How can a small protein hold on to a surface made mostly of loops, where charged groups and backbone atoms lie beside a patch of aromatic and aliphatic side chains? A binder must cover the nonpolar patch while finding partners for the polar groups it buries. Here the target is a HIT domain-containing protein from Actinomycetes, and the binder is a 64-residue minibinder. All structures and binding effects described here are computed, not measured.

Target sequence: MTSTTGDCPICAKHRGEGSLIGGPLIWQDDNVVVYHKPPGPTGRVFLGHLFVETRRHAPHLDQLTDAEATTVGWAAARAARALTLVLGPEAVFSAIVGRGVPHFHQHVFARHPGTPRELNWMASNEWTDAPHGDAAELAELADRLRPHFTASGDAGQCERAGAGADVVPIGGGDAGAAGEA

Starting binder: DENFELRYKDGKLYIESKTGDADWEDTSDLVAYVHYYREKGYEVEEPVFDLDKGRAKLVLRKKQ

The predicted pose of the binder on its target:
Amino acid sequence: MTSTTGDCPICAKHRGEGSLIGGPLIWQDDNVVVYHKPPGPTGRVFLGHLFVETRRHAPHLDQLTDAEATTVGWAAARAARALTLVLGPEAVFSAIVGRGVPHFHQHVFARHPGTPRELNWMASNEWTDAPHGDAAELAELADRLRPHFTASGDAGQCERAGAGADVVPIGGGDAGAAGEA
Amino acid sequence: DENFELRYKDGKLYIESKTGDADWEDTSDLVAYVHYYREKGYEVEEPVFDLDKGRAKLVLRKKQ
């Protein structure tokens, strides 16, 4: 159980320490980092579960600065687009929970094709046949996700309102997924 | 494993959350054990996800 910045596993990950460091970095700027969920002790991980995290130890959504909130929103949308284009899921869902680790992190995760209908949308990760990978498969996935965060020559700089993040249509969109539950 | 206890008993492998604080994030970590042990000849007998009670549990059985 985490309590402060010194005990925070997300802060530790940002320092290159602790059990979470196996999750590949997907994108970052001064305020926000995007990681894939790391493999656990098995060396396996659900493929397509991203975290959008603040660098600063801000416990909850209401404590983000406006700049942080803006970048979080952008990064979450880019994460959802990346997962959609790379994995072809039935849907991409997102949640801010944070009950166990009081350092802001937003989940962005895929509901893979074939996920049983009886699993509620948040329960997509209960599917025992959901795609999982080892560290090498995860590294390959990360390589496929990263280009979807790159703005034209912009290495994480956020310099203009309405910046032209490409809104070109994303294949495999399932507009009704949120209504299935 | 920091979050799960593993016990072998009567030909079954039990994997259960340690703290009674299992949450939604722990679910996929538990499912990762399914993928790992299937390659070792196990099959899922009983996954239990009762997150209202902070509980996540998996029972695996060696095939045959």

The binder's first helix makes most of the initial contacts. Its W24 lies against the target's H49, H107, F109 and M122, while its D29, R38 and E39 form salt bridges with the target's K37, D129 and R44, respectively. Each variant is built from, and compared with, the best design so far, called the parent sequence.

## Variant 1: G20D

Carrying G20D, the binder is predicted to attach about as firmly as before. Neither glycine nor aspartate at this loop position makes steady contact with the target, so the added charge probably has little to act on. G20 stays.

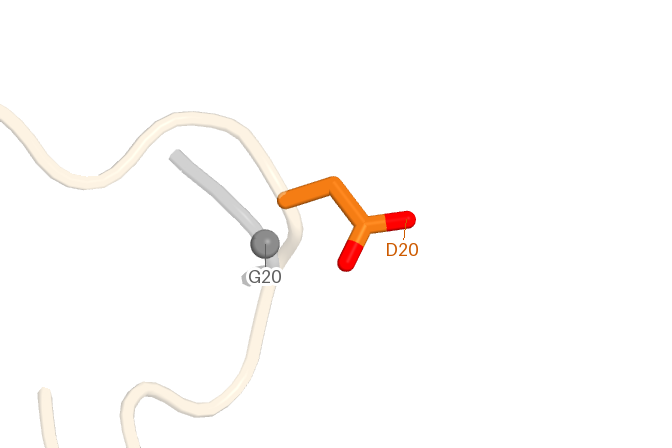
G20D has no target residue near enough to draw; close-ups show the old side chain in gray, the new one in orange and target residues in blue. Only one of the repeated predictions is pictured each time, with dashes for its possible hydrogen bonds; the discussion ignores those that don't recur across predictions.

## Variant 2: H35Q

H35Q shifts predicted binding favorably. On the helix, histidine hydrogen-bonds to the target's H132 and to the backbone of T128 and A130. Glutamine keeps the backbone bonds and rests against H132 without bonding to it. Elsewhere, binder V31 gains contact with target W127 and binder P47 with target T128, while binder R38 loses its bond to the T128 backbone. The flexible amide may let the helix settle better against this loop. H35Q joins the parent sequence.

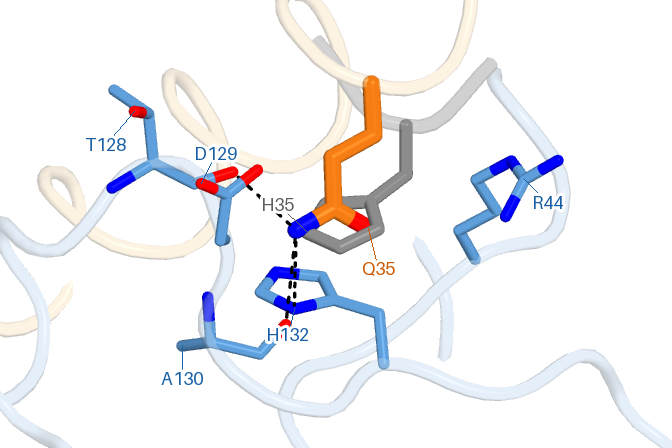
H35Q with target R44, T128, D129, A130 and H132.

## Variant 3: E2Q and A32M

E2Q with A32M yields a binder expected to grip far less firmly, and no reliable placement on the target emerges. In the parent sequence, loop residue E2 has no steady contact, while helical A32 grazes the target's T42, R44 and H132. Methionine may be too bulky there, though the pair does not isolate it. Both mutations are dropped.

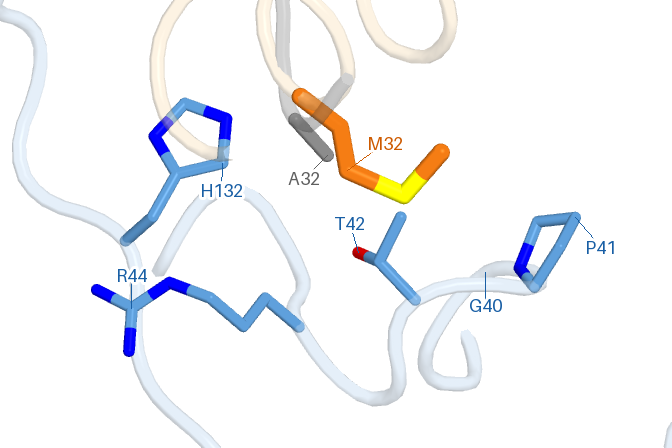
A32M with target P41, T42, R44 and H132.

## Variant 4: E25S and R38S

With E25S and R38S, modelled binding is much looser, and the binder's position becomes uncertain. Both sites are helical: E25 lies against the target's F51 and H107, and R38 forms the salt bridge with target D129. Serine is short and uncharged, so it probably replaces neither interaction. The parent sequence stands.

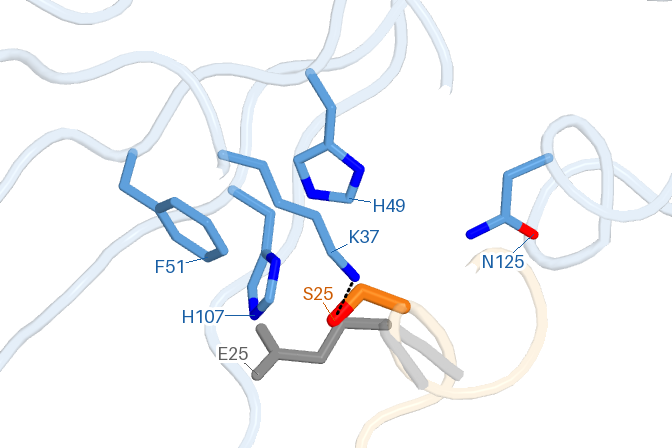
E25S with target K37, H49, F51 and H107.

## Variant 5: S28E

The S28E variant is computed to bind about as strongly as the parent sequence. Serine on the helix touches target F46. Glutamate keeps that contact, forms a salt bridge with target K37 and hydrogen-bonds to target H49. However, the position's backbone bond to target H132 disappears, and neighboring contacts rearrange. New polar bonds need not give a net gain, perhaps because burying a carboxylate means stripping away its water. S28 stays.

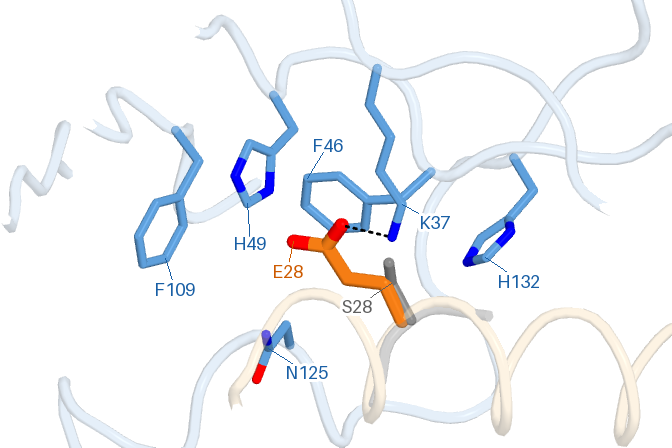
S28E with target K37, F46, H49, N125 and H132.

## Variant 6: E2D

With E2D, the binder is predicted to attach more firmly. Glutamate in this terminal loop has no steady partner, whereas the shorter aspartate settles against the target's P41. Binder Q35 also gains a hydrogen bond to target R44, while binder W24 loses contact with target H49. With the charge unchanged, a subtle improvement in fit is a plausible cause. E2D is carried forward.

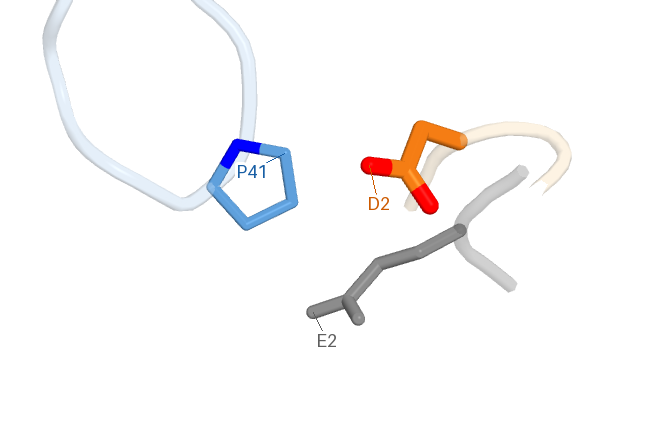
E2D with target P41.

## Variant 7: E25H and V31Y

E25H and V31Y together shift predicted binding sharply for the worse, leaving no dependable model of the complex. Helical V31 nestles among the target's E126, W127, T128 and H132, where tyrosine may not fit. Histidine meanwhile changes the shape and charge that E25 presents to target F51 and H107. Either could be responsible, and neither is kept.

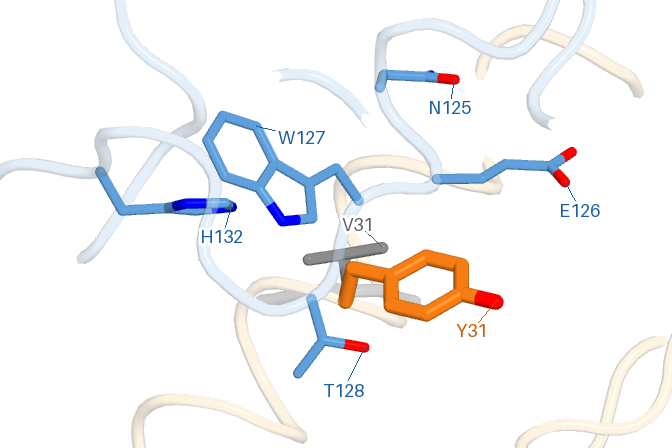
V31Y with target E126, W127, T128 and H132.

## Variant 8: F49R

F49R yields a binder with a far weaker predicted grip. Phenylalanine on the binder's third strand lies against the target's E126. Arginine might seem a natural partner for that acid, yet it makes no steady target contact. On the helix, E25, T27 and S28 lose contacts with target K37, N125 and F46, respectively, although S28 picks up N125. The ring may therefore help position the helix. F49 stays.

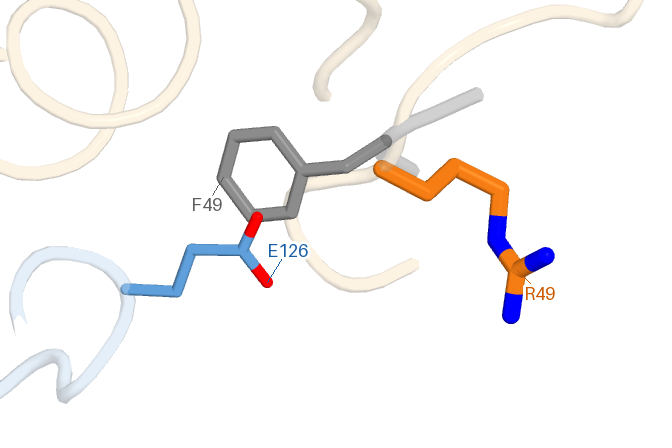
F49R with target E126.

## Variant 9: D21N and P47I

With D21N and P47I, modelled binding is tighter. Loop position 21 has no steady target contact before or after. On the third strand, proline rests against target T128, which isoleucine only brushes. These contacts do not explain the gain. Isoleucine generally suits a strand better than proline, but neither mutation can be credited alone. Both enter the parent sequence.

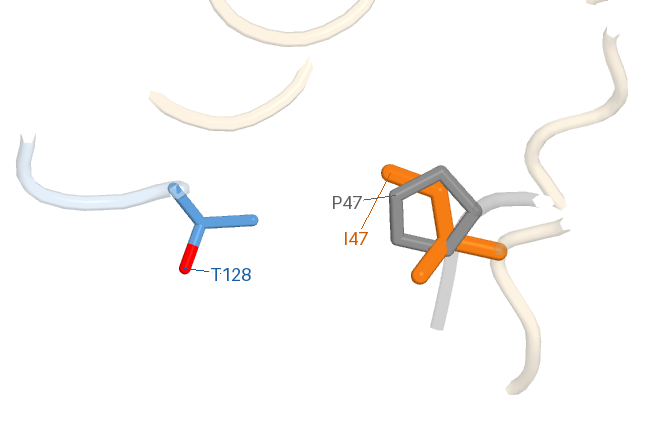
P47I with target T128.

## Variant 10: R38Y and G54V

The variant with R38Y and G54V is computed to bind much more weakly, without a trustworthy docked position. Helical R38 hydrogen-bonds to target T128 and pairs with target D129, and tyrosine cannot supply its charge. G54, on the fourth strand, just reaches target R99, and valine there could crowd the site or strain the backbone. Both are discarded.

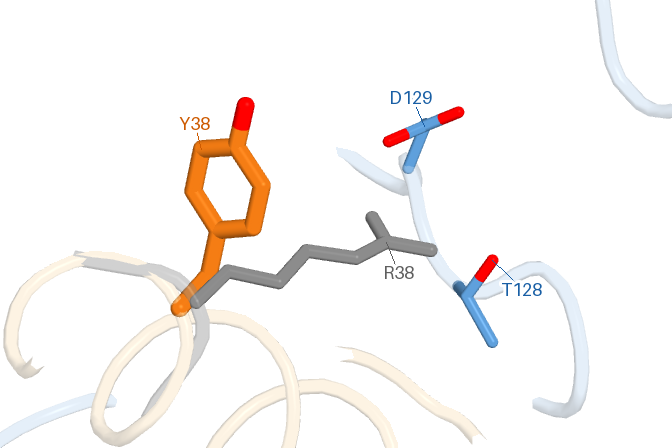
R38Y, laid onto the earlier design's pose, with target T128 and D129.

## Variant 11: D1L and E39K

Carrying D1L and E39K, the binder is expected to attach far less firmly, and its placement is unresolved. Terminal D1 only skims the target's S19 and P41, but helical E39 forms a salt bridge with target R44. Lysine would put like charges together, making it the likelier, though unproven, cause. Neither mutation is retained.

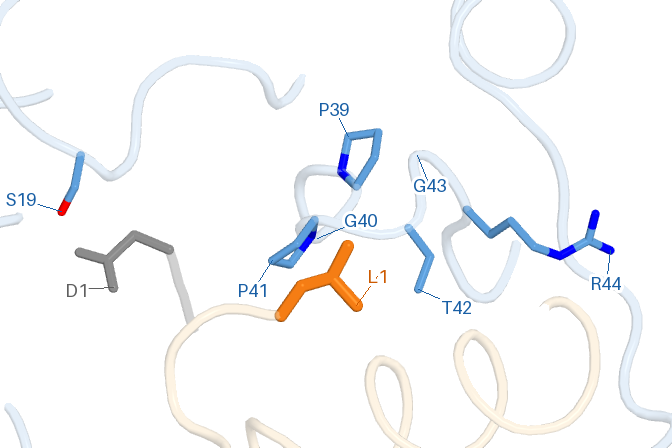
D1L, laid onto the earlier design's pose, with target S19, P41, T42 and R44.

## Variant 12: Q35L and D52N

Q35L with D52N moves predicted binding strongly in the unfavorable direction, and no convincing complex forms. Q35 hydrogen-bonds to the target's R44 and to the backbone of T128 and A130, which leucine's side chain cannot do. Loop residue D52 is only marginally in contact with target R99. Lost bonds at position 35 are the more obvious suspect, although both sites change. The parent sequence is unchanged.

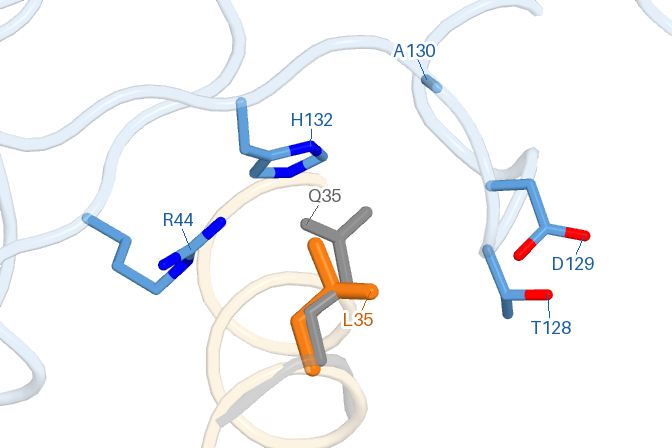
Q35L with target R44, T128, A130 and H132.

## Variant 13: W24I and T27R

W24I and T27R yield a binder predicted to grip more firmly. At helix position 24, isoleucine gives up tryptophan's contacts with target H49 and M122, including a hydrogen bond to the M122 backbone. It keeps target H107, F109 and the backbone bond to N125, and reaches V97.

One turn along, threonine simply rests against target N125 and E126. Arginine adds a hydrogen bond to N125, a salt bridge with E126 and a bond to the M122 backbone. The pair seems to divide the work, with isoleucine covering the nonpolar patch and arginine taking over the polar role. Their separate contributions are unknown, and both are carried forward.

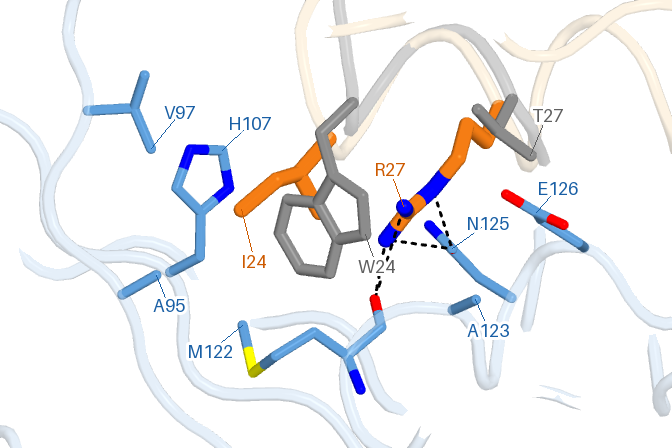
W24I and T27R with target V97, H107, M122, N125 and E126.

## Variant 14: Y36L and A56M

With Y36L and A56M, modelled binding tightens. On the helix, tyrosine touches target T42, while leucine touches both T42 and R44. Binder A32 also settles against T42, and binder E25 regains a backbone bond to target K37. Position 56, on the fourth strand, has no steady target contact either way. Leucine may fit this loop more closely, though methionine could help through the binder's own fold. Both join the parent sequence.

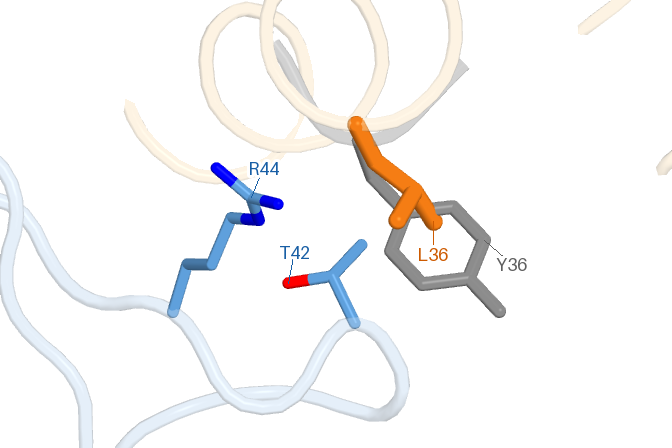
Y36L with target T42 and R44.

## Variant 15: A32K

The A32K variant is computed to bind far more weakly, with no credible placement. Alanine sits against the target's T42, and lysine brings a long, positive side chain near target R44. Repulsion may contribute, but crowding would also account for the earlier result with neutral methionine. A32 stays.

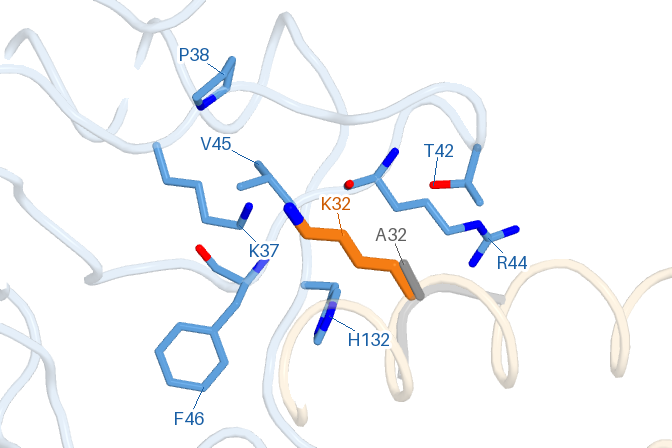
A32K, laid onto the earlier design's pose, with target K37, T42, R44, F46 and H132.

## Variant 16: Q35A and L36W

Carrying Q35A and L36W, the binder is predicted to attach much less firmly, and its position cannot be assigned with confidence. Alanine removes the amide that bonds to the backbone of target T128 and A130. Tryptophan adds bulk where leucine meets target T42 and R44. Either could unseat the helix, and both are dropped.

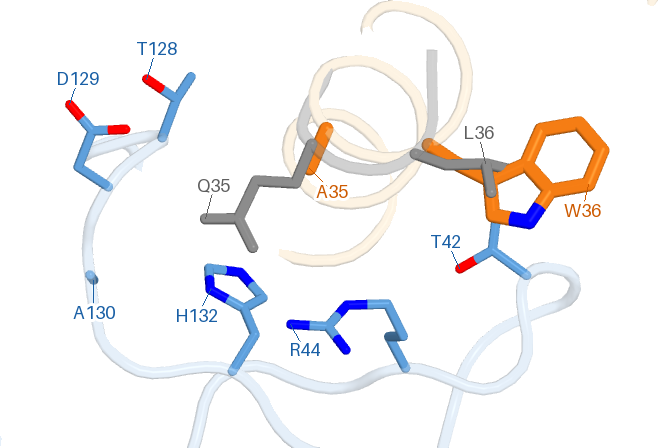
Q35A and L36W with target T42, R44, T128, A130 and H132.

## Variant 17: R27I and A32W

R27I with A32W shifts expected binding steeply downward, leaving the complex poorly defined. Isoleucine cannot reproduce arginine's bonds to target M122, N125 and E126, and tryptophan probably overfills the space beside target T42. The two effects cannot be separated, and neither mutation is kept.

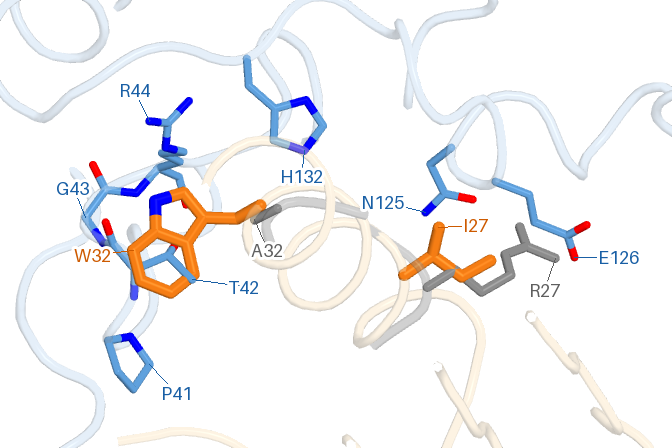
R27I and A32W, laid onto the earlier design's pose, with target T42, R44, N125 and E126.

## Variant 18: I24W and R27Y

I24W and R27Y yield a far weaker predicted grip and no reliable bound arrangement. Tryptophan is accommodated near target H107 and F109 in earlier designs, where binder position 27 is threonine. That points toward tyrosine, which cannot form the salt bridge with target E126, or toward crowding between the two rings. The parent sequence stands.

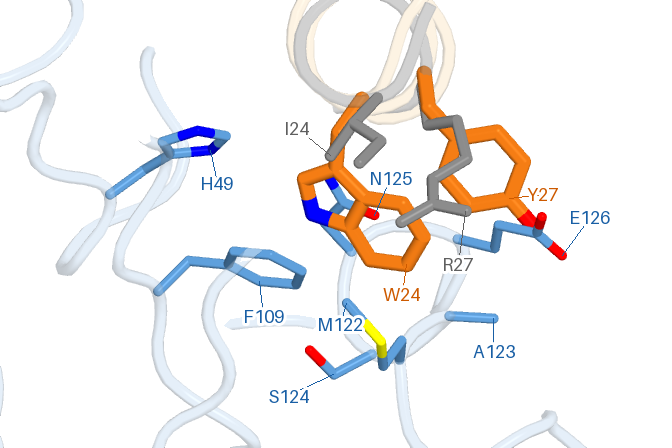
I24W and R27Y, laid onto the earlier design's pose, with target F109, M122, N125 and E126.

## The resulting design

The best design is variant 14, which carries E2D, D21N, W24I, T27R, H35Q, Y36L, P47I and A56M. It is predicted to bind far better than the starting binder, with a confidently modelled interface.

Final binder: DDNFELRYKDGKLYIESKTGNADIEDRSDLVAYVQLYREKGYEVEEIVFDLDKGRMKLVLRKKQ

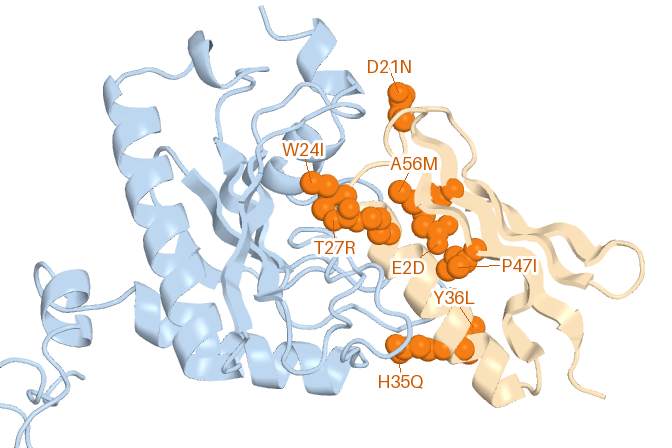
The whole final complex, with the target pale blue, the binder pale orange and side chains that differ from the start as orange spheres.

## What this target wants

The predictions favor a helix that combines compact nonpolar side chains with well-placed polar ones. Isoleucine at binder position 24 covers target H107 and F109, paired with arginine at 27 to engage target M122, N125 and E126. Position 35 suits a hydrogen-bond donor for the backbone of target T128 and A130, with glutamine preferred to histidine. Valine at 31, alanine at 32 and leucine at 36 fit against the target's loops. Outside the helix, the models favor aspartate at 2 beside target P41 and phenylalanine over arginine at 49.

The favored designs also keep binder E25 against target F51 and H107, and retain the salt bridges from binder D29, R38 and E39 to target K37, D129 and R44. D29 is never varied, and the others change only in paired mutations, so their individual importance is inferred.

The predictions argue against large side chains at 32 and, less directly, against bulk at 31, nonpolar residues at 35, and removing or reversing paired charges. Adding a charge near an opposite one is not enough, as S28E and F49R suggest: the side chain must also fit without disturbing the contacts around it.